# A nanobody against chromatin structure-remodeling complex protein BSH

The target is BSH from Pentapetalae, and the sequence may cover only one domain of it.

Target sequence: MKPYPAWTSFKSPVKFRIPTAENIVPIRLDIEIDGQRYRDTFTWNPSDPDSEISMFAKRTVKDLKLPPPFVTQIAQSIQVNIVVVARNFCG

Starting nanobody sequence: EVQLQASGGGLVQAGGSLRLSCAASGSFLSINRMAWYRQSPGKERELVAKSEDGSTSYADSVKGRFTISNDAAKNTVDLQMNSLKPEDTAVYYCNAKVHGVEDGVPFGEDVWGQGTQVTVSS

Residues are numbered sequentially along each chain, without an antibody numbering scheme. The site centres on a target strand running from Gln36 to Thr43 and a helix bearing Phe56, Arg59, Thr60, Asp63 and Leu64, with Leu66 in a nearby loop. The binder's CDR3 loop lies along the strand, while CDR1 and CDR2 meet the helix.

All structures and outcomes here are computed, and none has been checked by experiment. Each trial starts from the best design so far and is compared with it.

## CDR3 along the target strand

Problem. In trial 1, the binder's CDR3 residue Gly108 changes to Asn. What is the predicted effect?

Solution. It is strongly negative, and the substitution is dropped. Gly108 forms backbone hydrogen bonds with the target's Arg39 and Thr41, as neighbouring strands do in a sheet. With Asn, no reliable bound pose emerges. Glycine takes little room and allows unusual backbone angles, and this pairing may need either property.

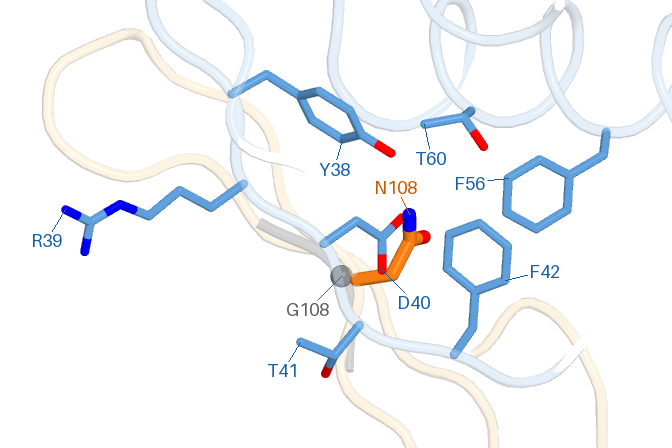
Binder Gly108 to Asn near target Arg39, Asp40 and Thr41, with the old residue gray, the new one orange and the target's residues blue. Dashes in these pictures mark polar contacts in a single prediction; the discussion ignores those that don't recur across predictions.

Problem. Trial 2 changes the binder's Lys97 to Arg, near the start of CDR3. How does the complex respond?

Solution. The substitution is predicted to stabilize the complex and is carried forward. Lys97 forms a salt bridge with the target's Asp40 and rests against Phe42 and Phe56. In a shifted pose, Arg keeps the salt bridge and the Phe56 contact but leaves Phe42. Its flat, charged tip may suit a carboxylate beside an aromatic ring, though the contacts alone do not explain the gain.

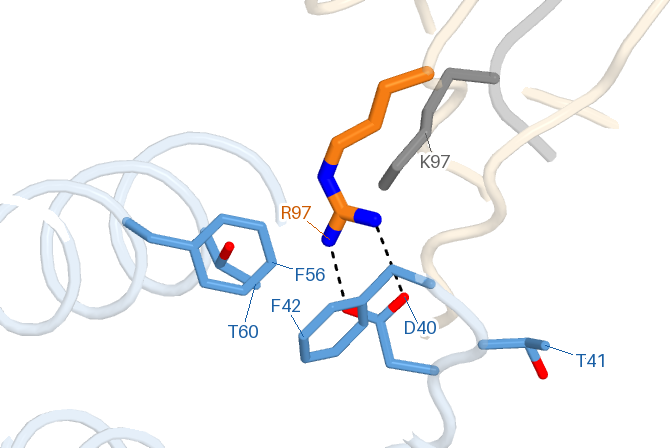
Binder Lys97 to Arg near target Asp40, Phe42 and Phe56.

Problem. Trial 3 combines His99 to Ser, Pro106 to Leu, Phe107 to Tyr and Asp110 to Ser, all in the binder's CDR3. How does this design compare?

Solution. It is far inferior by the score and is set aside. Beforehand, His99 touches the target's Asp63 and Leu64, Pro106 touches Leu64 and Leu66, and Phe107 lies against Arg39. Asp110 contacts Phe42 and hydrogen-bonds to the backbones of Thr41 and Thr43. The variant cannot be placed with confidence, and no single substitution can be blamed.

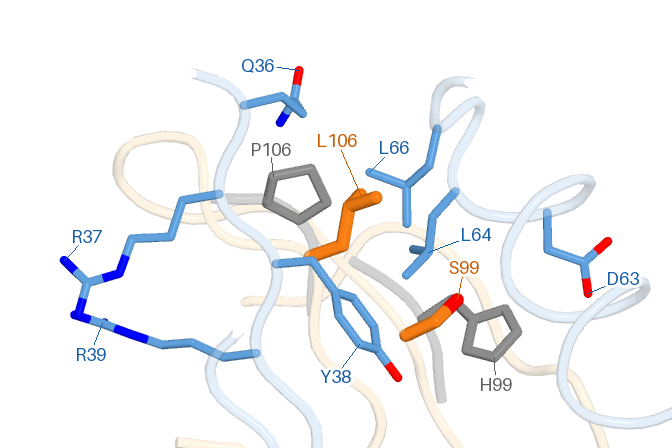
Binder Pro106 to Leu and His99 to Ser near target Arg39, Asp63, Leu64 and Leu66.

Problem. What follows in trial 4 from changing the binder's Arg97 to Glu?

Solution. The substitution is predicted to destabilize the complex severely, so Arg stays. Arg97 pairs with the target's Asp40 and lies against Phe56, whereas the Glu variant has no dependable pose. Reversing the charge probably turns attraction to Asp40 into repulsion.

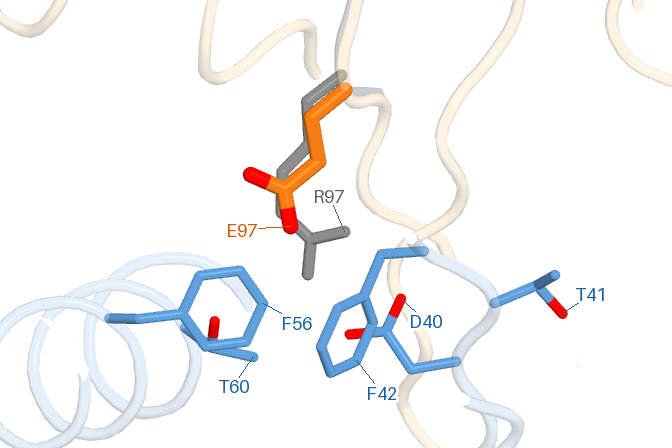
Binder Arg97 to Glu near target Asp40, Phe42 and Phe56.

Problem. Trial 5 changes the binder's Asp110 to Thr, late in CDR3. What does the prediction show?

Solution. The predicted effect is neutral, and Asp remains. The pose shifts, and Thr retains both the backbone pairing with the target's Thr41 and the contact with Phe42. It loses Asp's hydrogen bond to the Thr43 backbone, which suggests that this bond and the negative charge are dispensable.

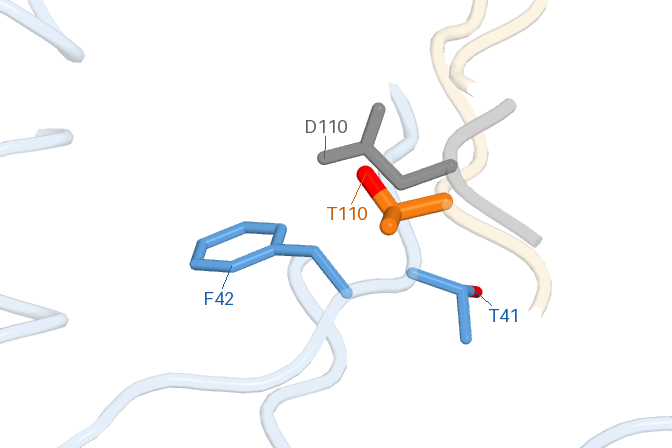
Binder Asp110 to Thr beside target Thr41 and Phe42.

Problem. In trial 6, the binder's Gly108 changes to Tyr. How does an aromatic side chain fare here?

Solution. The predicted effect is strongly negative, and Gly is kept. Where glycine pairs with the backbone of the target's Arg39 and Thr41, Tyr yields no trustworthy pose. A ring might seem suited to the nearby Phe42 and Phe56, but the similar result with Asn suggests that a side chain disrupts the close approach of the strands.

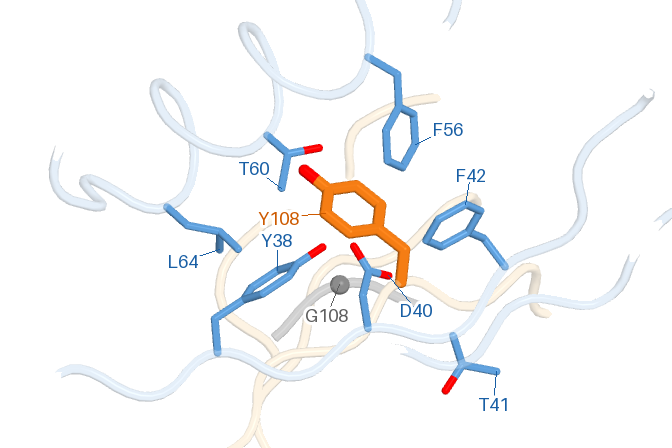
Binder Gly108 to Tyr near target Tyr38, Asp40, Phe42 and Phe56.

## CDR2 at the helix and CDR3 beside it

Problem. Trial 7 changes the binder's Asp53 to Tyr in CDR2. Where does this leave the design?

Solution. It is about level by the score, so Tyr is not adopted. In the best design so far, Asp53 touches the target's Arg59 and forms a salt bridge with it. In a shifted pose, Tyr rests against Arg59 and Asp63 and hydrogen-bonds to Asp63. These new contacts may simply offset the lost charge pair.

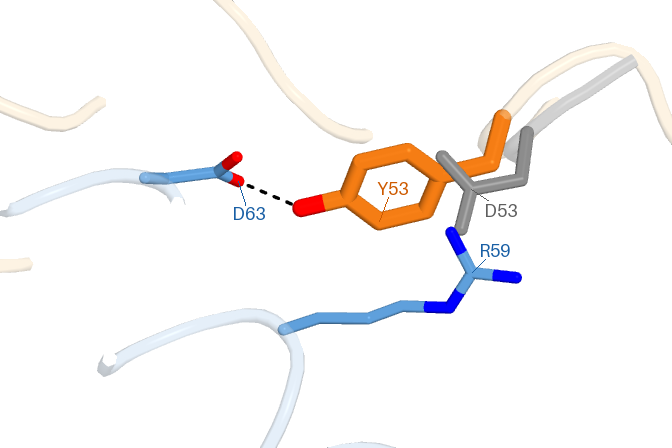
Binder Asp53 to Tyr beside target Arg59 and Asp63.

Problem. Trial 8 changes the binder's Lys50 to Arg in CDR2, along with Arg97 to Tyr, Glu109 to Tyr and Asp110 to Ala in CDR3. What is their joint effect?

Solution. Together they are predicted to destabilize the complex greatly, and none is kept. Lys50 has no consistent target contact, and Glu109 only grazes the target's Asp40 and Thr41. Arg97 supplies the salt bridge to Asp40, while Asp110 sits along Thr41 to Thr43. The variant has no reliable pose. Losing the charge at 97 is a plausible cause, but this trial does not isolate it.

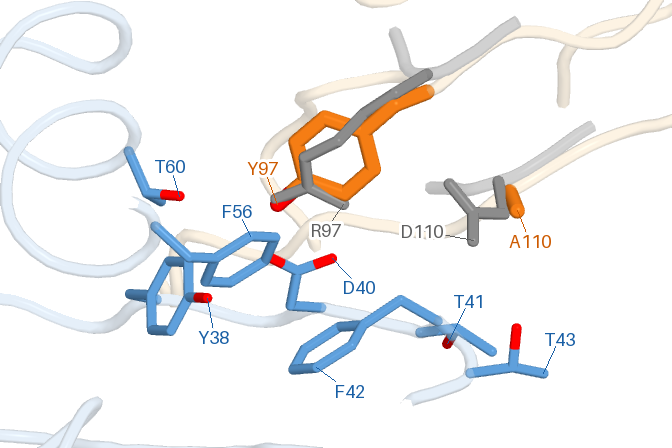
Binder Arg97 to Tyr and Asp110 to Ala near target Asp40, Thr41, Phe42 and Phe56.

Problem. Trial 9 changes the binder's Glu52 to Arg in CDR2, along with Val101 to Asp, Glu109 to Gln and Asp110 to Thr in CDR3. How does this set compare?

Solution. It is superior by the score, and all four substitutions are carried forward. The pose shifts. Arg52 still touches the target's Arg59, but like charges now sit close together where Glu made a salt bridge. Position 101 has no steady contact before or after, and Gln109 grazes Asp40 and Thr41 as Glu did. Thr110 keeps the Thr41 pairing and Phe42 contact, without the bond to Thr43.

These contacts do not explain the gain. Removing negative charge near Asp40 might help, but Thr110 alone is neutral in trial 5, and the other substitutions are not separated.

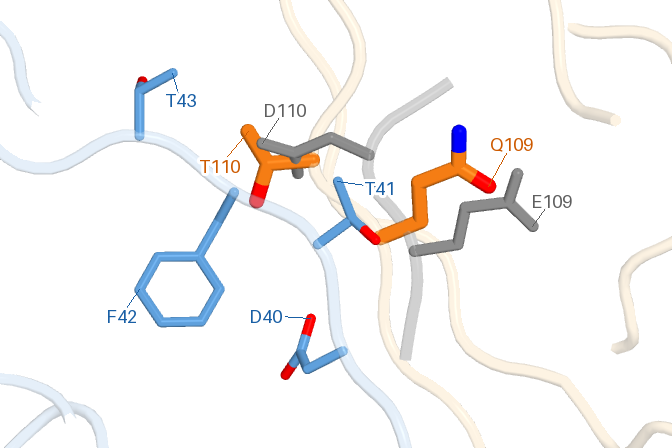
Binder Asp110 to Thr and Glu109 to Gln beside target Asp40, Thr41, Phe42 and Thr43.

## CDR3 near Leu64 and Leu66

Problem. What happens in trial 10 when the binder's CDR3 residue Pro106 changes to Tyr?

Solution. The predicted effect is sharply negative, so Pro stays. Pro106 nestles against the target's Leu64 and Leu66 while its backbone hydrogen-bonds to that of Arg39. The Tyr variant has no convincing pose. Its long, rigid side chain and polar tip may fit this small hydrophobic patch poorly.

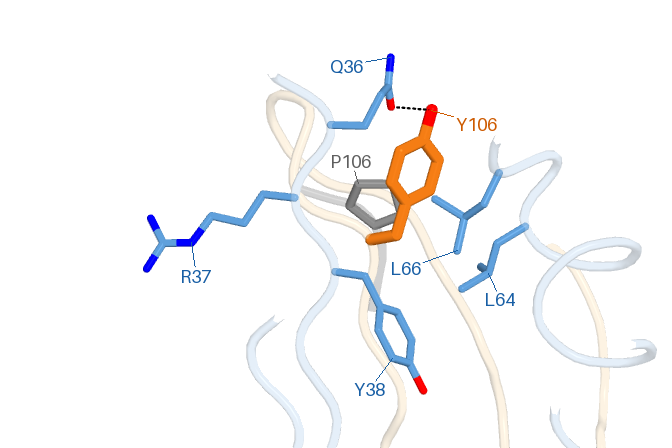
Binder Pro106 to Tyr near target Tyr38, Leu64 and Leu66.

Problem. Trial 11 changes the binder's His99 to Asn in CDR3. What does the smaller side chain do?

Solution. It is predicted to stabilize the complex and joins the best design so far. His99 touches the target's Asp63 and Leu64, whereas Asn touches only Leu64. The binder's CDR1 residue Asn32 also trades its hydrogen bond to Asp63 for simple packing. A compact side chain may settle more easily against the helix, but no new contact clearly accounts for the improvement.

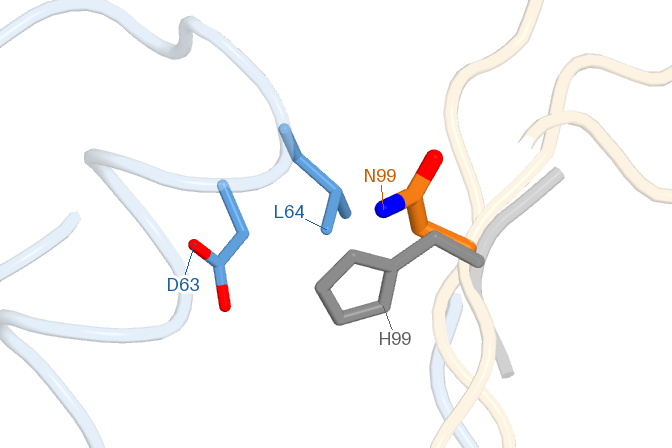
Binder His99 to Asn beside target Asp63 and Leu64.

## The CDR2 margin and the CDR3 strand

Problem. In trial 12, the binder's Ser57 changes to Thr in CDR2. What is the predicted effect?

Solution. It is negligible, and Ser remains. Neither residue makes steady contact with the target, so the added methyl group probably has nothing to engage. Elsewhere, the binder's Arg52 gains a salt bridge to the target's Asp63, with no overall benefit.

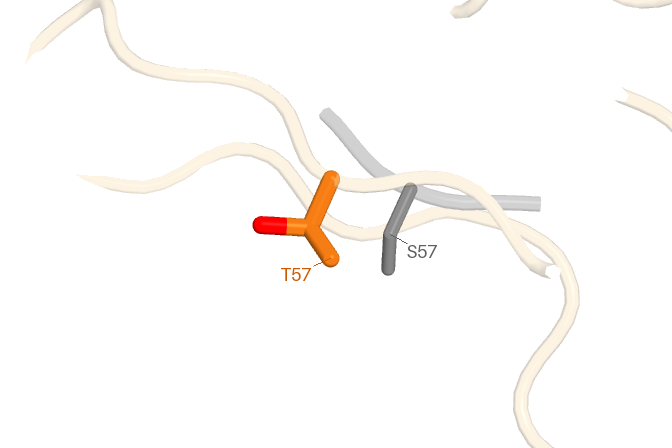
Binder Ser57 to Thr, with no target residue close enough to be drawn.

Problem. Trial 13 changes the binder's Gly108 to Asp. How does an acidic residue compare?

Solution. It is far inferior by the score and is discarded. Glycine's backbone pairing with the target's Arg39 and Thr41 gives way to an uncertain pose. Repulsion from Asp40 could contribute, but uncharged Asn and Tyr also fare badly, so crowding or backbone strain is the likelier shared cause.

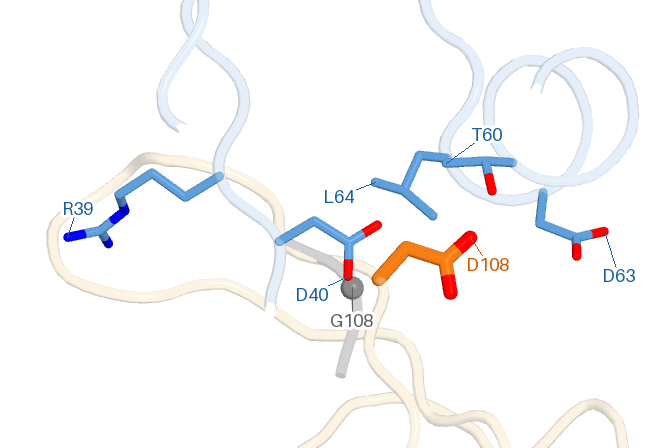
Binder Gly108 to Asp near target Arg39, Asp40 and Asp63.

Problem. Trial 14 changes the binder's Gly108 to Arg. How does a basic residue compare?

Solution. This substitution is predicted to destabilize the complex heavily, and Gly stays. Although the target's Asp40 and Asp63 are nearby, no reliable pose replaces the one in which glycine pairs with Arg39 and Thr41. With both charges disfavored, the position appears to depend on glycine's size or flexibility.

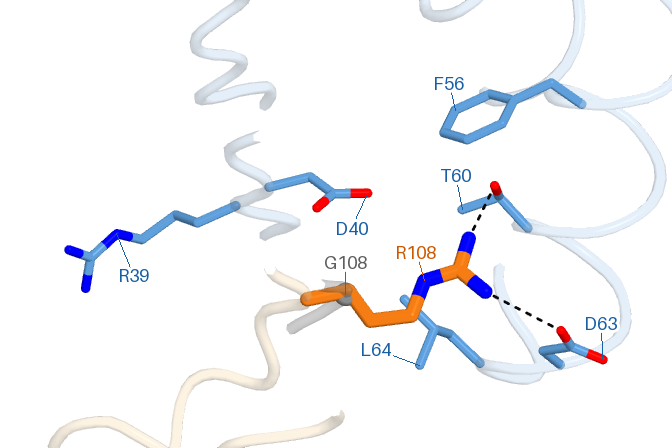
Binder Gly108 to Arg near target Arg39, Asp40, Phe56 and Asp63.

Problem. In trial 15, the binder's Pro106 changes to Leu on its own. What is the result?

Solution. The design is essentially unchanged by the score, so Pro is retained. Leu keeps proline's contact with the target's Leu66 and its backbone bond to Arg39, but touches Gln36 in place of Leu64. Unlike proline, it has a backbone NH to donate, and it adds a backbone bond to Arg37.

Elsewhere, the binder's Gly104 backbone bonds to Gln36 and its Arg52 pairs with Asp63, while its Val105 loses contact with Tyr38. The gains and losses seem to balance. Proline's ring is therefore not essential, and the trouble with Tyr more likely lies in its bulk or shape.

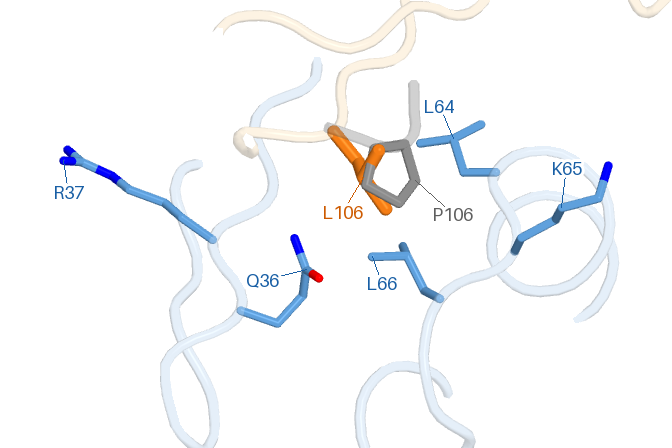
Binder Pro106 to Leu near target Gln36, Arg37, Leu64 and Leu66.

Problem. Trial 16 changes the binder's Arg97 to Asp. How does the complex respond?

Solution. The predicted effect is strongly negative, and Arg is kept. By now Arg97 hydrogen-bonds to the target's Thr60, besides pairing with Asp40 and lying against Phe56. The Asp variant cannot be positioned reliably. As with Glu, an acid facing Asp40 is the probable problem.

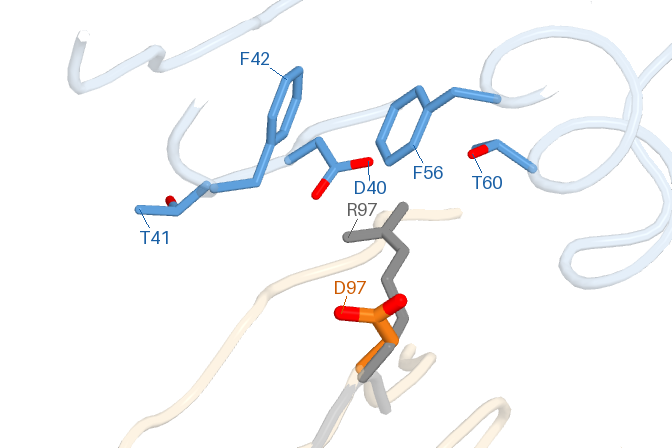
Binder Arg97 to Asp near target Asp40, Phe56 and Thr60.

## The whole interface

The best design overall comes from trial 11. It carries Glu52 to Arg, Lys97 to Arg, His99 to Asn, Val101 to Asp, Glu109 to Gln and Asp110 to Thr. It is far superior to the start by the score, although its predicted interface is only moderately confident.

Final nanobody sequence: EVQLQASGGGLVQAGGSLRLSCAASGSFLSINRMAWYRQSPGKERELVAKSRDGSTSYADSVKGRFTISNDAAKNTVDLQMNSLKPEDTAVYYCNARVNGDEDGVPFGQTVWGQGTQVTVSS

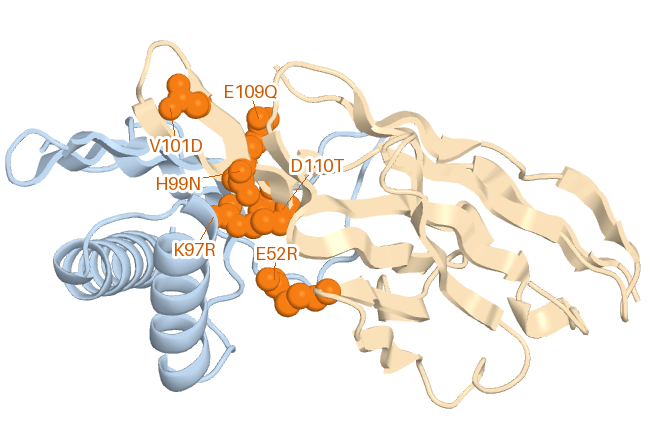
The whole final complex, with the target pale blue, the binder pale orange and the side chains that differ from the start as orange spheres.

The predictions favor a CDR3 whose backbone pairs with the target's Arg39 and Thr41 through binder positions 106, 108 and 110. They favor glycine at 108 and a positive side chain at 97, preferably Arg, facing Asp40 and Phe56. Position 106 suits a modest aliphatic residue, Pro or Leu, near Leu66. At 99, Asn is preferred to His beside Leu64, and 110 accepts Asp or Thr against Phe42.

The binder's Val105 and Phe107 also cover the target strand, and its Glu102 forms a salt bridge with Arg39, but none is varied alone. CDR2 appears more permissive, since its salt bridges to Arg59 can be given up. The predictions argue against adding a side chain at 108, placing an acid at 97 or putting Tyr at 106.